A histidine, with a threonine close beside it, marks the site on this target, a 2'-5' RNA ligase from a Gammaproteobacteria bacterium.

The target's sequence: MSEIDDKKRYWLWGELDAVSHEMLKKIQLSVNKKLEGPTFDLHLTLSGPFYDISQDRLNRIESFSIKNKQLSIKSSSYQAKDLFFQSLFIEIEKSKELTDLKNQLDHQLGLESELFYPHISLFYGLEEQEKKQLVIDHLPTINEPLILDKISIAEIGEGVESWKILYQYPLIKDLYAFKTIGIGRPI

The starting design, a 65-residue minibinder: MSSDEELVFNTSENKPAKTAKVLERRVEGNKTYYKGIDKKTGEVIYIKVVYNKKGKVIGIYEIDQ

Co-folded model of the target and the binder:
Amino acid sequence: MSEIDDKKRYWLWGELDAVSHEMLKKIQLSVNKKLEGPTFDLHLTLSGPFYDISQDRLNRIESFSIKNKQLSIKSSSYQAKDLFFQSLFIEIEKSKELTDLKNQLDHQLGLESELFYPHISLFYGLEEQEKKQLVIDHLPTINEPLILDKISIAEIGEGVESWKILYQYPLIKDLYAFKTIGIGRPI
Amino acid sequence: MSSDEELVFNTSENKPAKTAKVLERRVEGNKTYYKGIDKKTGEVIYIKVVYNKKGKVIGIYEIDQ
């Protein structure tokens, strides 16, 4: 009898602002025209797993989010691997700021920091590598930075389509930068 | 069938891939259960692969037995 089949697990995800999300959603839809796969929310996995949601943990994550700034992250390439849970994805450049965010969240969860490979999946599945590469060859280059503006708690169950966001916590905008340079409006 | 088969899989999008040398395979409905040897640790591991009605893999999980 498998205990894993009956137990929920949770992860902290980074999520994109509306503009970045819309851009990547269009790319995901292009992938979905060619590769049949599950429906899921676009995300960058930051930290986990953990196995319980206590009010104390929820409070700590919320407190963390209101003290941490939104991040600009940069795609480096599209990748395909012969792994179900890392199958066709956008590779994200590992910056100091992103790594620090990940490590601080590991600390909040009481987890040891492990090797970090930031990425945003577009497709989960075991399709032929050549077919996935052909899809990649026709995707647009992502030239603009992506804005990671939220941390969420995702419940990961059996089957990708059962995955769901339970809580979302906005990261703060850089109000200090607005005040310092006198820009009170986004450009 | 003789099992020189290896499974290269992950159970989570941010955990390292594992490679298992397959020792046994058992099909039950839409699931296939493997007993294997984790090539990195040498330990016995158990893996469940879940298929949809079209025969496509929809999940791969490490299980307790």
């Amino acid at each position: 009898m498998s205990e894993i089949d009956d137990k929920k697990r949770y992860w902290l995800w980074g999520e994109l602002d509306a503009v970045s999300h819309e851009m990547l959603k269009k790319i995901q839809l292009s992938v979905n025209k060619k590769l049949e796969g599950p429906t899921f929310d676009l995300h960058l996995t930051l930290s986990g797993p953990f196995y319980d949601i206590s009010q104390d943990r929820l409070n700590r994550i919320e407190s963390f989010s209101i003290k941490n700034k939104q991040l600009s992250i940069k795609s480096s390439s599209y990748q395909a691997k012969d792994l179900f849970f890392q199958s066709l994805f956008i590779e994200i450049e590992k910056s100091k700021e992103l790594t620090d965010l990940k490590n601080q969240l590991d600390h909040q969860l009481g987890l040891e920091s492990e090797l970090f490979y930031p990425h945003i999946s577009l497709f989960y599945g075991l399709e032929e590598q050549e077919k996935k590469q052909l899809v990649i060859d026709h995707l647009p280059t992502i030239n603009e930075p992506l804005i990671l503006d939220k941390i969420s708690i995702a419940e990961i169950g059996e089957g990708v389509e059962s995955w769901k966001i339970l809580y979302q916590y906005p990261l703060i905008k850089d109000l200090y930068a607005f005040k310092t340079i006198g820009i009170g409006r986004p450009i | 069938m003789s099992s020189d088969e290896e499974l290269v899989f992950n159970t989570s999008e941010n955990k390292p891939a594992k490679t298992a040398k397959v020792l046994e395979r058992r099909v039950e409905g839409n699931k296939t259960y493997y007993k294997g040897i984790d090539k990195k640790t040498g330990e016995v591991i158990y893996i469940k692969v879940v298929y949809n009605k079209k025969g496509k893999v929809i999940g791969i999980y490490e299980i307790d037995q």

Every structure and every effect on binding described here comes from computation, and none from experiment. Each round makes one or more substitutions in the template, the best binder so far, and is judged against it.

## Round 1: position 31

What does Lys31→Arg do in the binder's third strand?

Predicted binding is essentially unchanged. The lysine has no lasting contact with the target, while the arginine forms a salt bridge with target Glu158. That acid already pairs with binder Lys48, so another positive partner may add little. The template keeps its lysine.

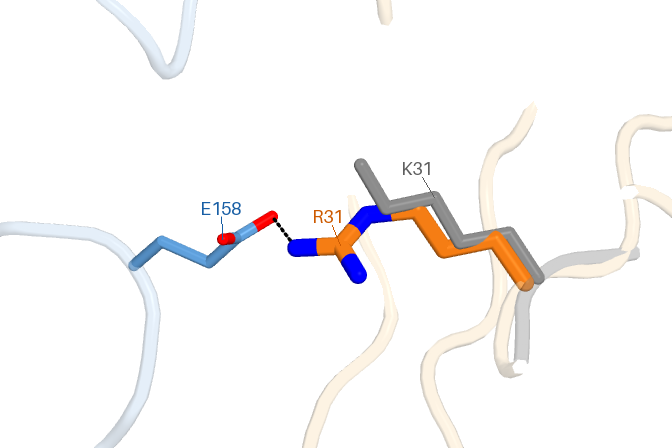
Lys31→Arg beside target Glu158, with the old side chain in gray, the new one in orange and target residues in blue. Dashes in these pictures mark polar contacts in a single prediction; the text follows the consensus of the predictions, so the two can differ.

## Round 2: positions 8, 13 and 48

How does the binder fare with Val8→Gly, Glu13→Leu and Lys48→His together?

Predicted binding is reduced, and the variant is dropped. It cannot be placed reliably on the target, so only the old contacts offer clues. The binder's loop residue Glu13 hydrogen-bonds to target His43, Thr45 and Tyr124, which a leucine side chain cannot do. On the binder's strands, Lys48 forms salt bridges with target Asp5 and Glu158, and Val8 grazes target Asp82 and Leu83. Any of the substitutions could contribute.

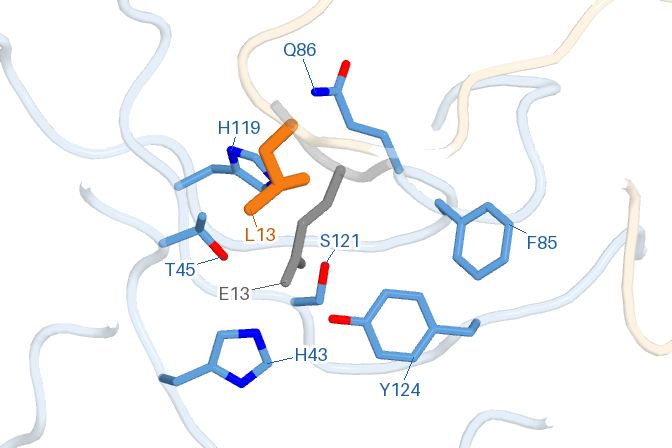
Glu13→Leu, with the variant laid onto the earlier pose, among target residues including His43, Thr45 and Tyr124.

## Round 3: position 54

What comes of Lys54→Asn in a binder loop?

It leaves predicted binding about the same. The lysine's salt bridge with target Glu36 gives way to a faint touch from the asparagine, which suggests that this charge pair is worth little. The template stays as it is.

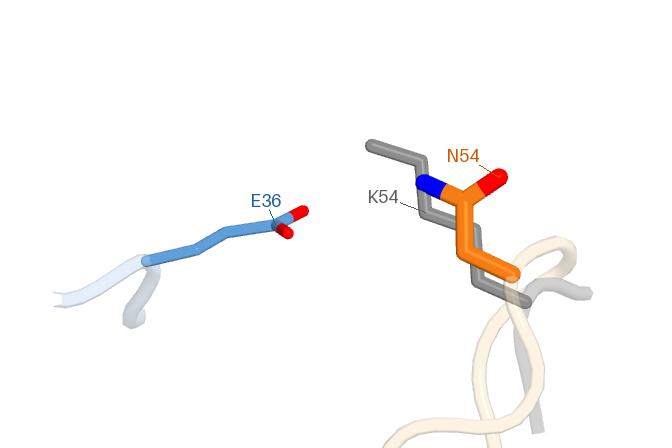
Lys54→Asn next to target Glu36.

## Round 4: position 13

What happens with Glu13→Phe alone?

This substitution reduces predicted binding and is not kept. No dependable model of the complex emerges. Phenylalanine is bulkier than glutamate and cannot replace its side-chain hydrogen bonds to target His43, Thr45 and Tyr124. The likely lesson is that this polar pocket needs a polar partner.

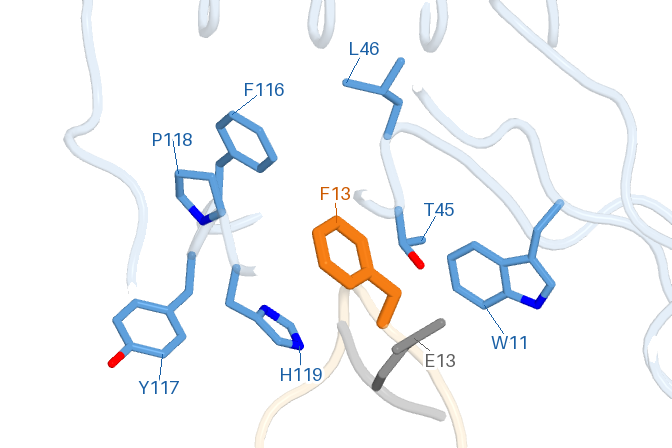
Glu13→Phe, with the variant laid onto the earlier pose, near target Trp11, Thr45 and His119.

## Round 5: position 12

And Ser12→Tyr, next door in the same loop?

Predicted binding is improved, and this design becomes the template. The serine rests only against target Trp11. The tyrosine lies against target Trp11, Thr45, Ile156 and Trp163, and hydrogen-bonds to target Trp13 and Thr45. A large ring with a polar tip appears well suited to this aromatic hollow, covering nonpolar surface while also meeting its polar groups.

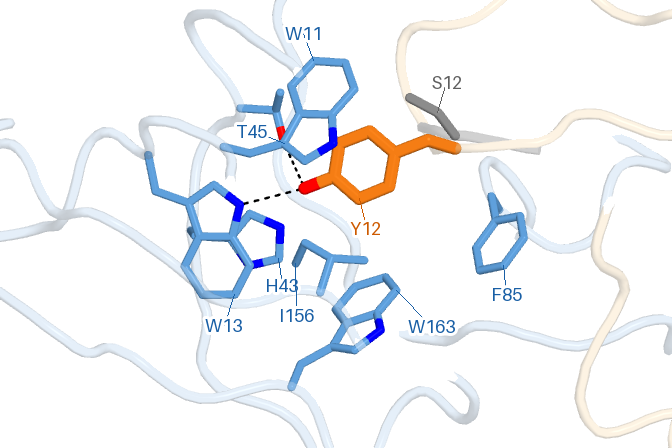
Ser12→Tyr among target residues including Trp11, Trp13, Thr45, Ile156 and Trp163.

## Round 6: positions 13, 26 and 59

What is the combined effect of Glu13→Asp, Arg26→Asn and Gly59→Pro?

Predicted binding is greatly reduced, so none is kept. The shorter aspartate leaves the pocket formed by target His43, Thr45, Ser121 and Tyr124, and engages target Arg9 and Trp11 instead. Binder Lys15 also loses target Trp11 and Glu114.

In the binder's strands, position 26 loses a marginal contact, and Pro59 sits against target Phe85 where the glycine skimmed Phe84. Charge alone may not suffice at position 13, but proline can distort a strand, so the cause remains open.

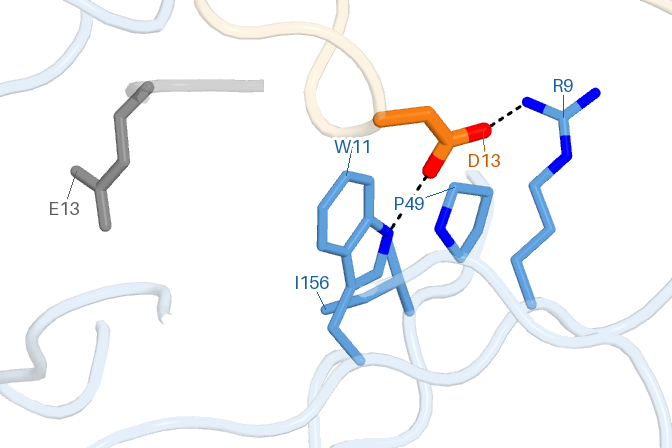
Glu13→Asp, with the old binder laid onto the new pose, near target Arg9 and Trp11.

## Round 7: position 14

How does the loop substitution Asn14→Gln turn out?

The result is reduced predicted binding, and the asparagine stays. It only brushes target Thr45, and the glutamine finds no stable partner, but the whole binder shifts. Binder Asn10 loses its hold on target Phe85, and binder Tyr12 parts from target Trp11. New contacts with target Glu158 and Glu161 apparently fail to compensate. Asparagine may help shape this loop.

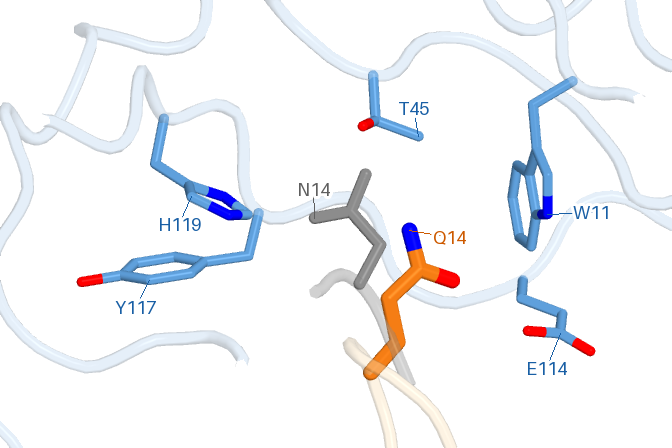
Asn14→Gln near target Trp11, Thr45 and Glu114.

## Round 8: position 54

What does Lys54→Asn do on the template that carries Tyr12?

Again, predicted binding is effectively unchanged. This time the asparagine hydrogen-bonds to target Glu36 in place of the lysine's salt bridge and packing. The exchange looks roughly even, and the template retains Lys54.

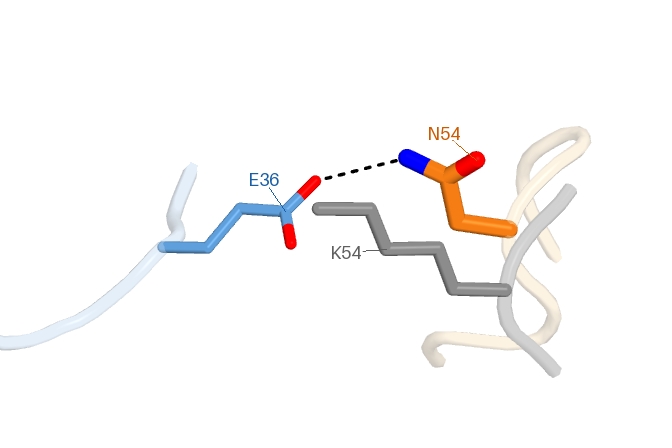
Lys54→Asn alongside target Glu36.

## Round 9: position 12

What follows from Tyr12→Met?

A large reduction in predicted binding follows, and the tyrosine stays. Methionine still reaches target Trp11, Ile156 and Trp163, but loses the contact with Thr45 and the hydrogen bonds to Trp13 and Thr45. Binder Glu13 also stops resting against target His119. Nonpolar bulk seems insufficient here without the ring's shape and hydrogen bonding.

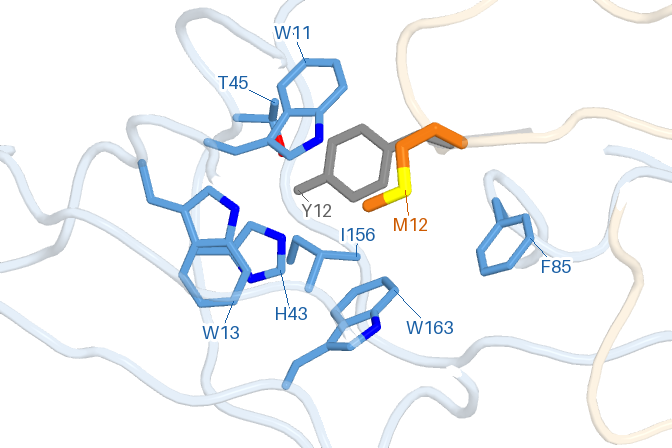
Tyr12→Met among target residues including Trp11, Trp13, Thr45, Ile156 and Trp163.

## Round 10: positions 10, 14 and 15

How does the same loop respond to Asn10→Leu, Asn14→Leu and Lys15→His?

Predicted binding is sharply reduced, and the set is discarded. The variant's position on the target is uncertain. In the template, Asn10 nestles against target Leu83 and Phe85 and hydrogen-bonds to the latter's backbone, while Lys15 lies along target Trp11 and pairs with Glu114. Leucine lacks a polar side chain and histidine is mostly uncharged, so both polar links are at risk. These effects cannot be separated from the change at position 14.

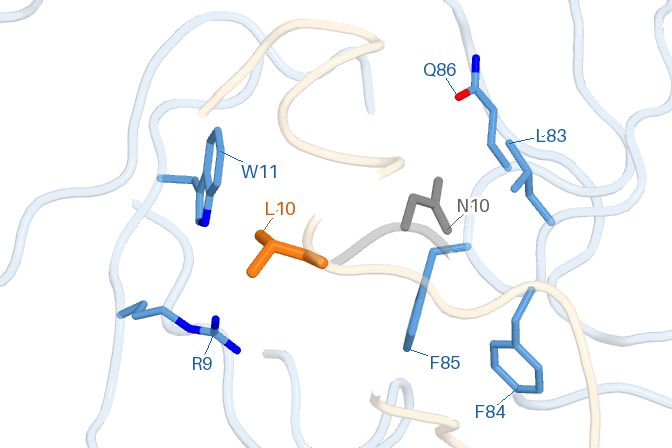
Asn10→Leu near target Leu83, Phe84 and Phe85.

## Round 11: position 9

What about Phe9→Tyr in the binder's first strand?

It improves predicted binding and enters the template. Either ring makes only glancing contact with target Leu83. The backbone of binder Glu13 gains a hydrogen bond to target His119, so the effect may be indirect, but the contacts at position 9 do not explain it.

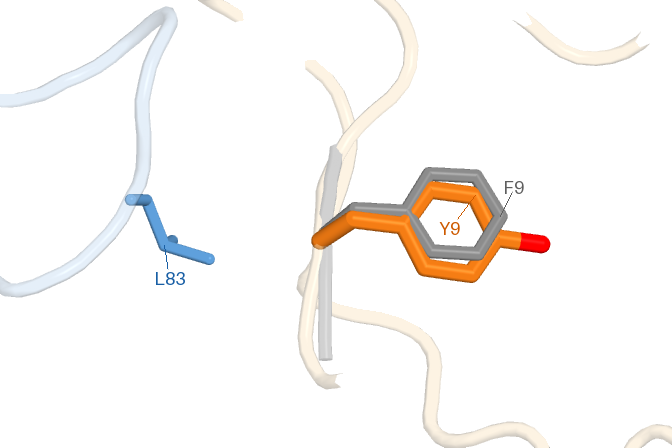
Phe9→Tyr beside target Leu83.

## Round 12: positions 10, 12 and 13

Where do Asn10→Glu, Tyr12→Val and Glu13→Ile lead?

Predicted binding is far reduced, and the template stands. No trustworthy placement is found. Valine lacks the reach of Tyr12 toward target Trp163, isoleucine cannot make the side-chain hydrogen bonds of Glu13, and glutamate brings a charge to a position beside target Leu83 and Phe85. The result fits the earlier losses in this loop without singling out a cause.

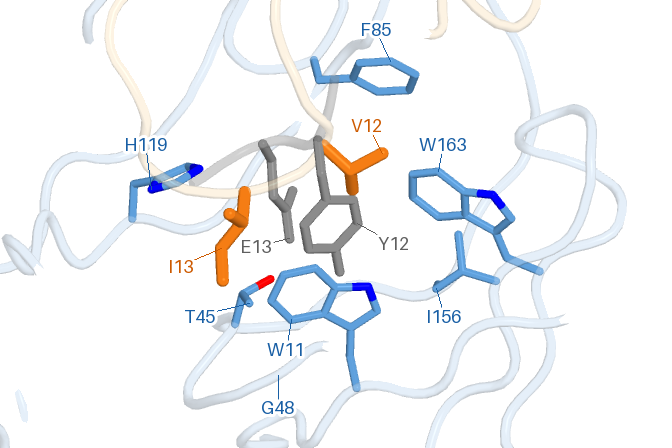
Glu13→Ile and Tyr12→Val near target Trp11, Thr45, His119 and Trp163.

## Round 13: positions 17, 57 and 61

What do Ala17→Gln, Val57→Ile and Tyr61→Phe do as a group?

They reduce predicted binding heavily and are left behind. The modelled complex is too uncertain to read. In the template, the loop residues Ala17 and Val57 sit against target Leu83 and against target Phe84 and Leu126, respectively, so larger side chains might crowd them. Tyr61, on the fifth strand, lies against target Glu158 and hydrogen-bonds to the backbone of Gly159, a link that removing its hydroxyl probably breaks. Which change matters most is unresolved.

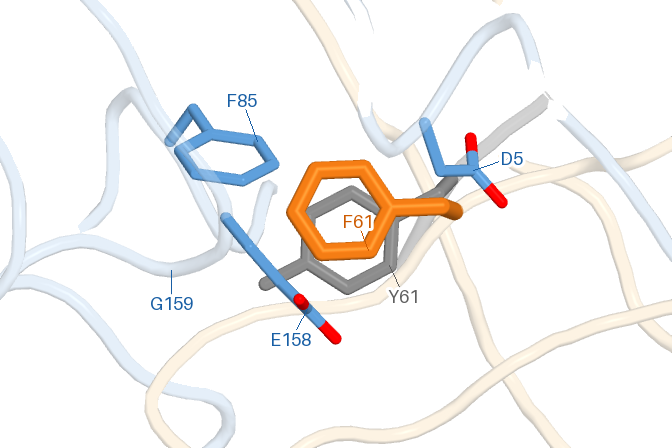
Tyr61→Phe near target Glu158 and Gly159.

## Round 14: position 12

What happens when Tyr12→Ser restores the starting residue?

Predicted binding is reduced by a wide margin, so Tyr12 remains. Serine makes only slight contact with target Trp11 and Phe85, giving up the tyrosine's hydrogen bonds and broad packing. Binder Glu13 and Lys15 lose their packing against target His119 and Trp11, respectively, suggesting that the tyrosine also steadies its neighbours.

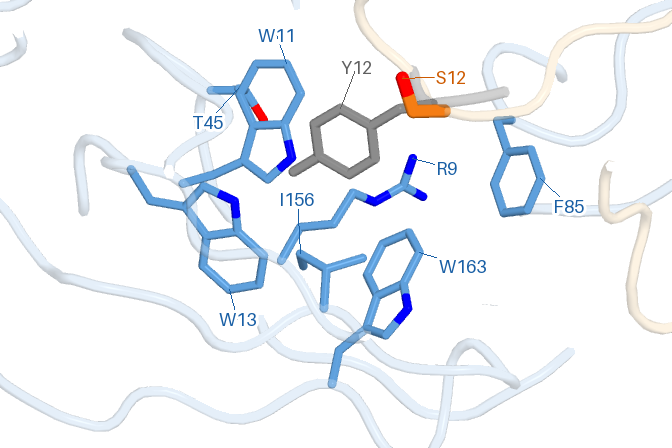
Tyr12→Ser among target residues including Trp11, Trp13, Thr45, Phe85 and Trp163.

## Round 15: positions 54, 58 and 65

What results from Lys54→Asn, Ile58→Trp and Gln65→Lys?

Predicted binding is improved, and all three are carried forward. On the fifth strand, Ile58 hardly meets target Phe84, whereas the tryptophan spreads across target Glu36, Gly37 and Pro38. Target Glu36 trades its salt bridge with position 54 for hydrogen bonds with binder Asn54 and Asn52. Position 65 has no lasting contact either way.

Since Lys54→Asn alone made little difference on earlier templates, the tryptophan is a plausible contributor, though it is never tested by itself.

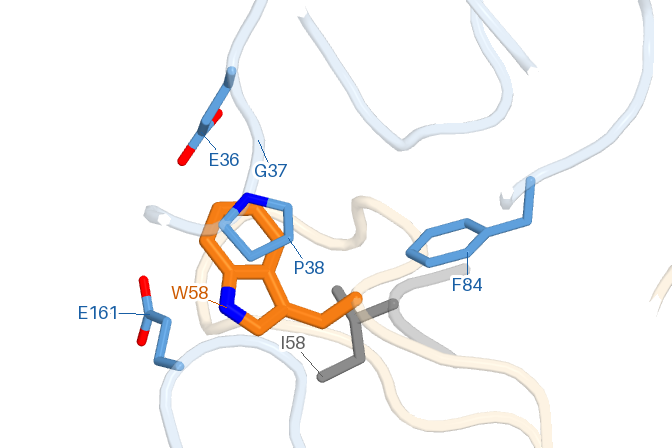
Ile58→Trp near target Glu36, Gly37, Pro38 and Phe84.

## The resulting design

The best design overall carries Phe9→Tyr, Ser12→Tyr, Lys54→Asn, Ile58→Trp and Gln65→Lys. Its predicted binding is greatly improved over the start, and its interface is modelled with confidence.

Its sequence: MSSDEELVYNTYENKPAKTAKVLERRVEGNKTYYKGIDKKTGEVIYIKVVYNKNGKVWGIYEIDK

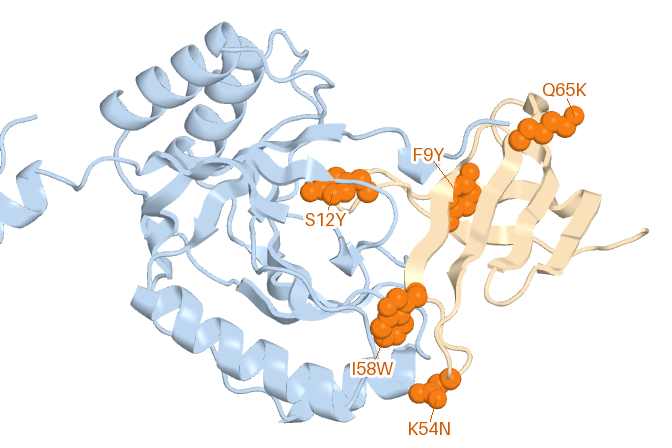
The final complex, with the target in pale blue, the binder in pale orange and the side chains that differ from the start as orange spheres.

## What does this target want from a binder?

The predictions favor a loop anchored by binder Tyr12 and Glu13. Position 12 calls for an aromatic, hydrogen-bonding side chain among target Trp11, Trp13, Thr45, Ile156 and Trp163. Position 13 calls for glutamate, reaching target His43, Thr45, Ser121 and Tyr124. Nearby, the binder does better with Tyr9 and Asn14 than with the alternatives tried.

With less direct evidence, the models support keeping binder Asn10 at target Phe85, positive Lys15 and Lys48 at target Glu114 and Glu158, and Tyr61 at target Gly159. They also retain compact, nonpolar Ala17 and Val57 by target Leu83 and Phe84, and place a broad ring, Trp58, over target Gly37 and Pro38.

The predictions argue against serine or methionine at binder position 12, nonpolar side chains at 13 and glutamine at 14. They show little return from adding a salt bridge at position 31, or from preserving the one at 54.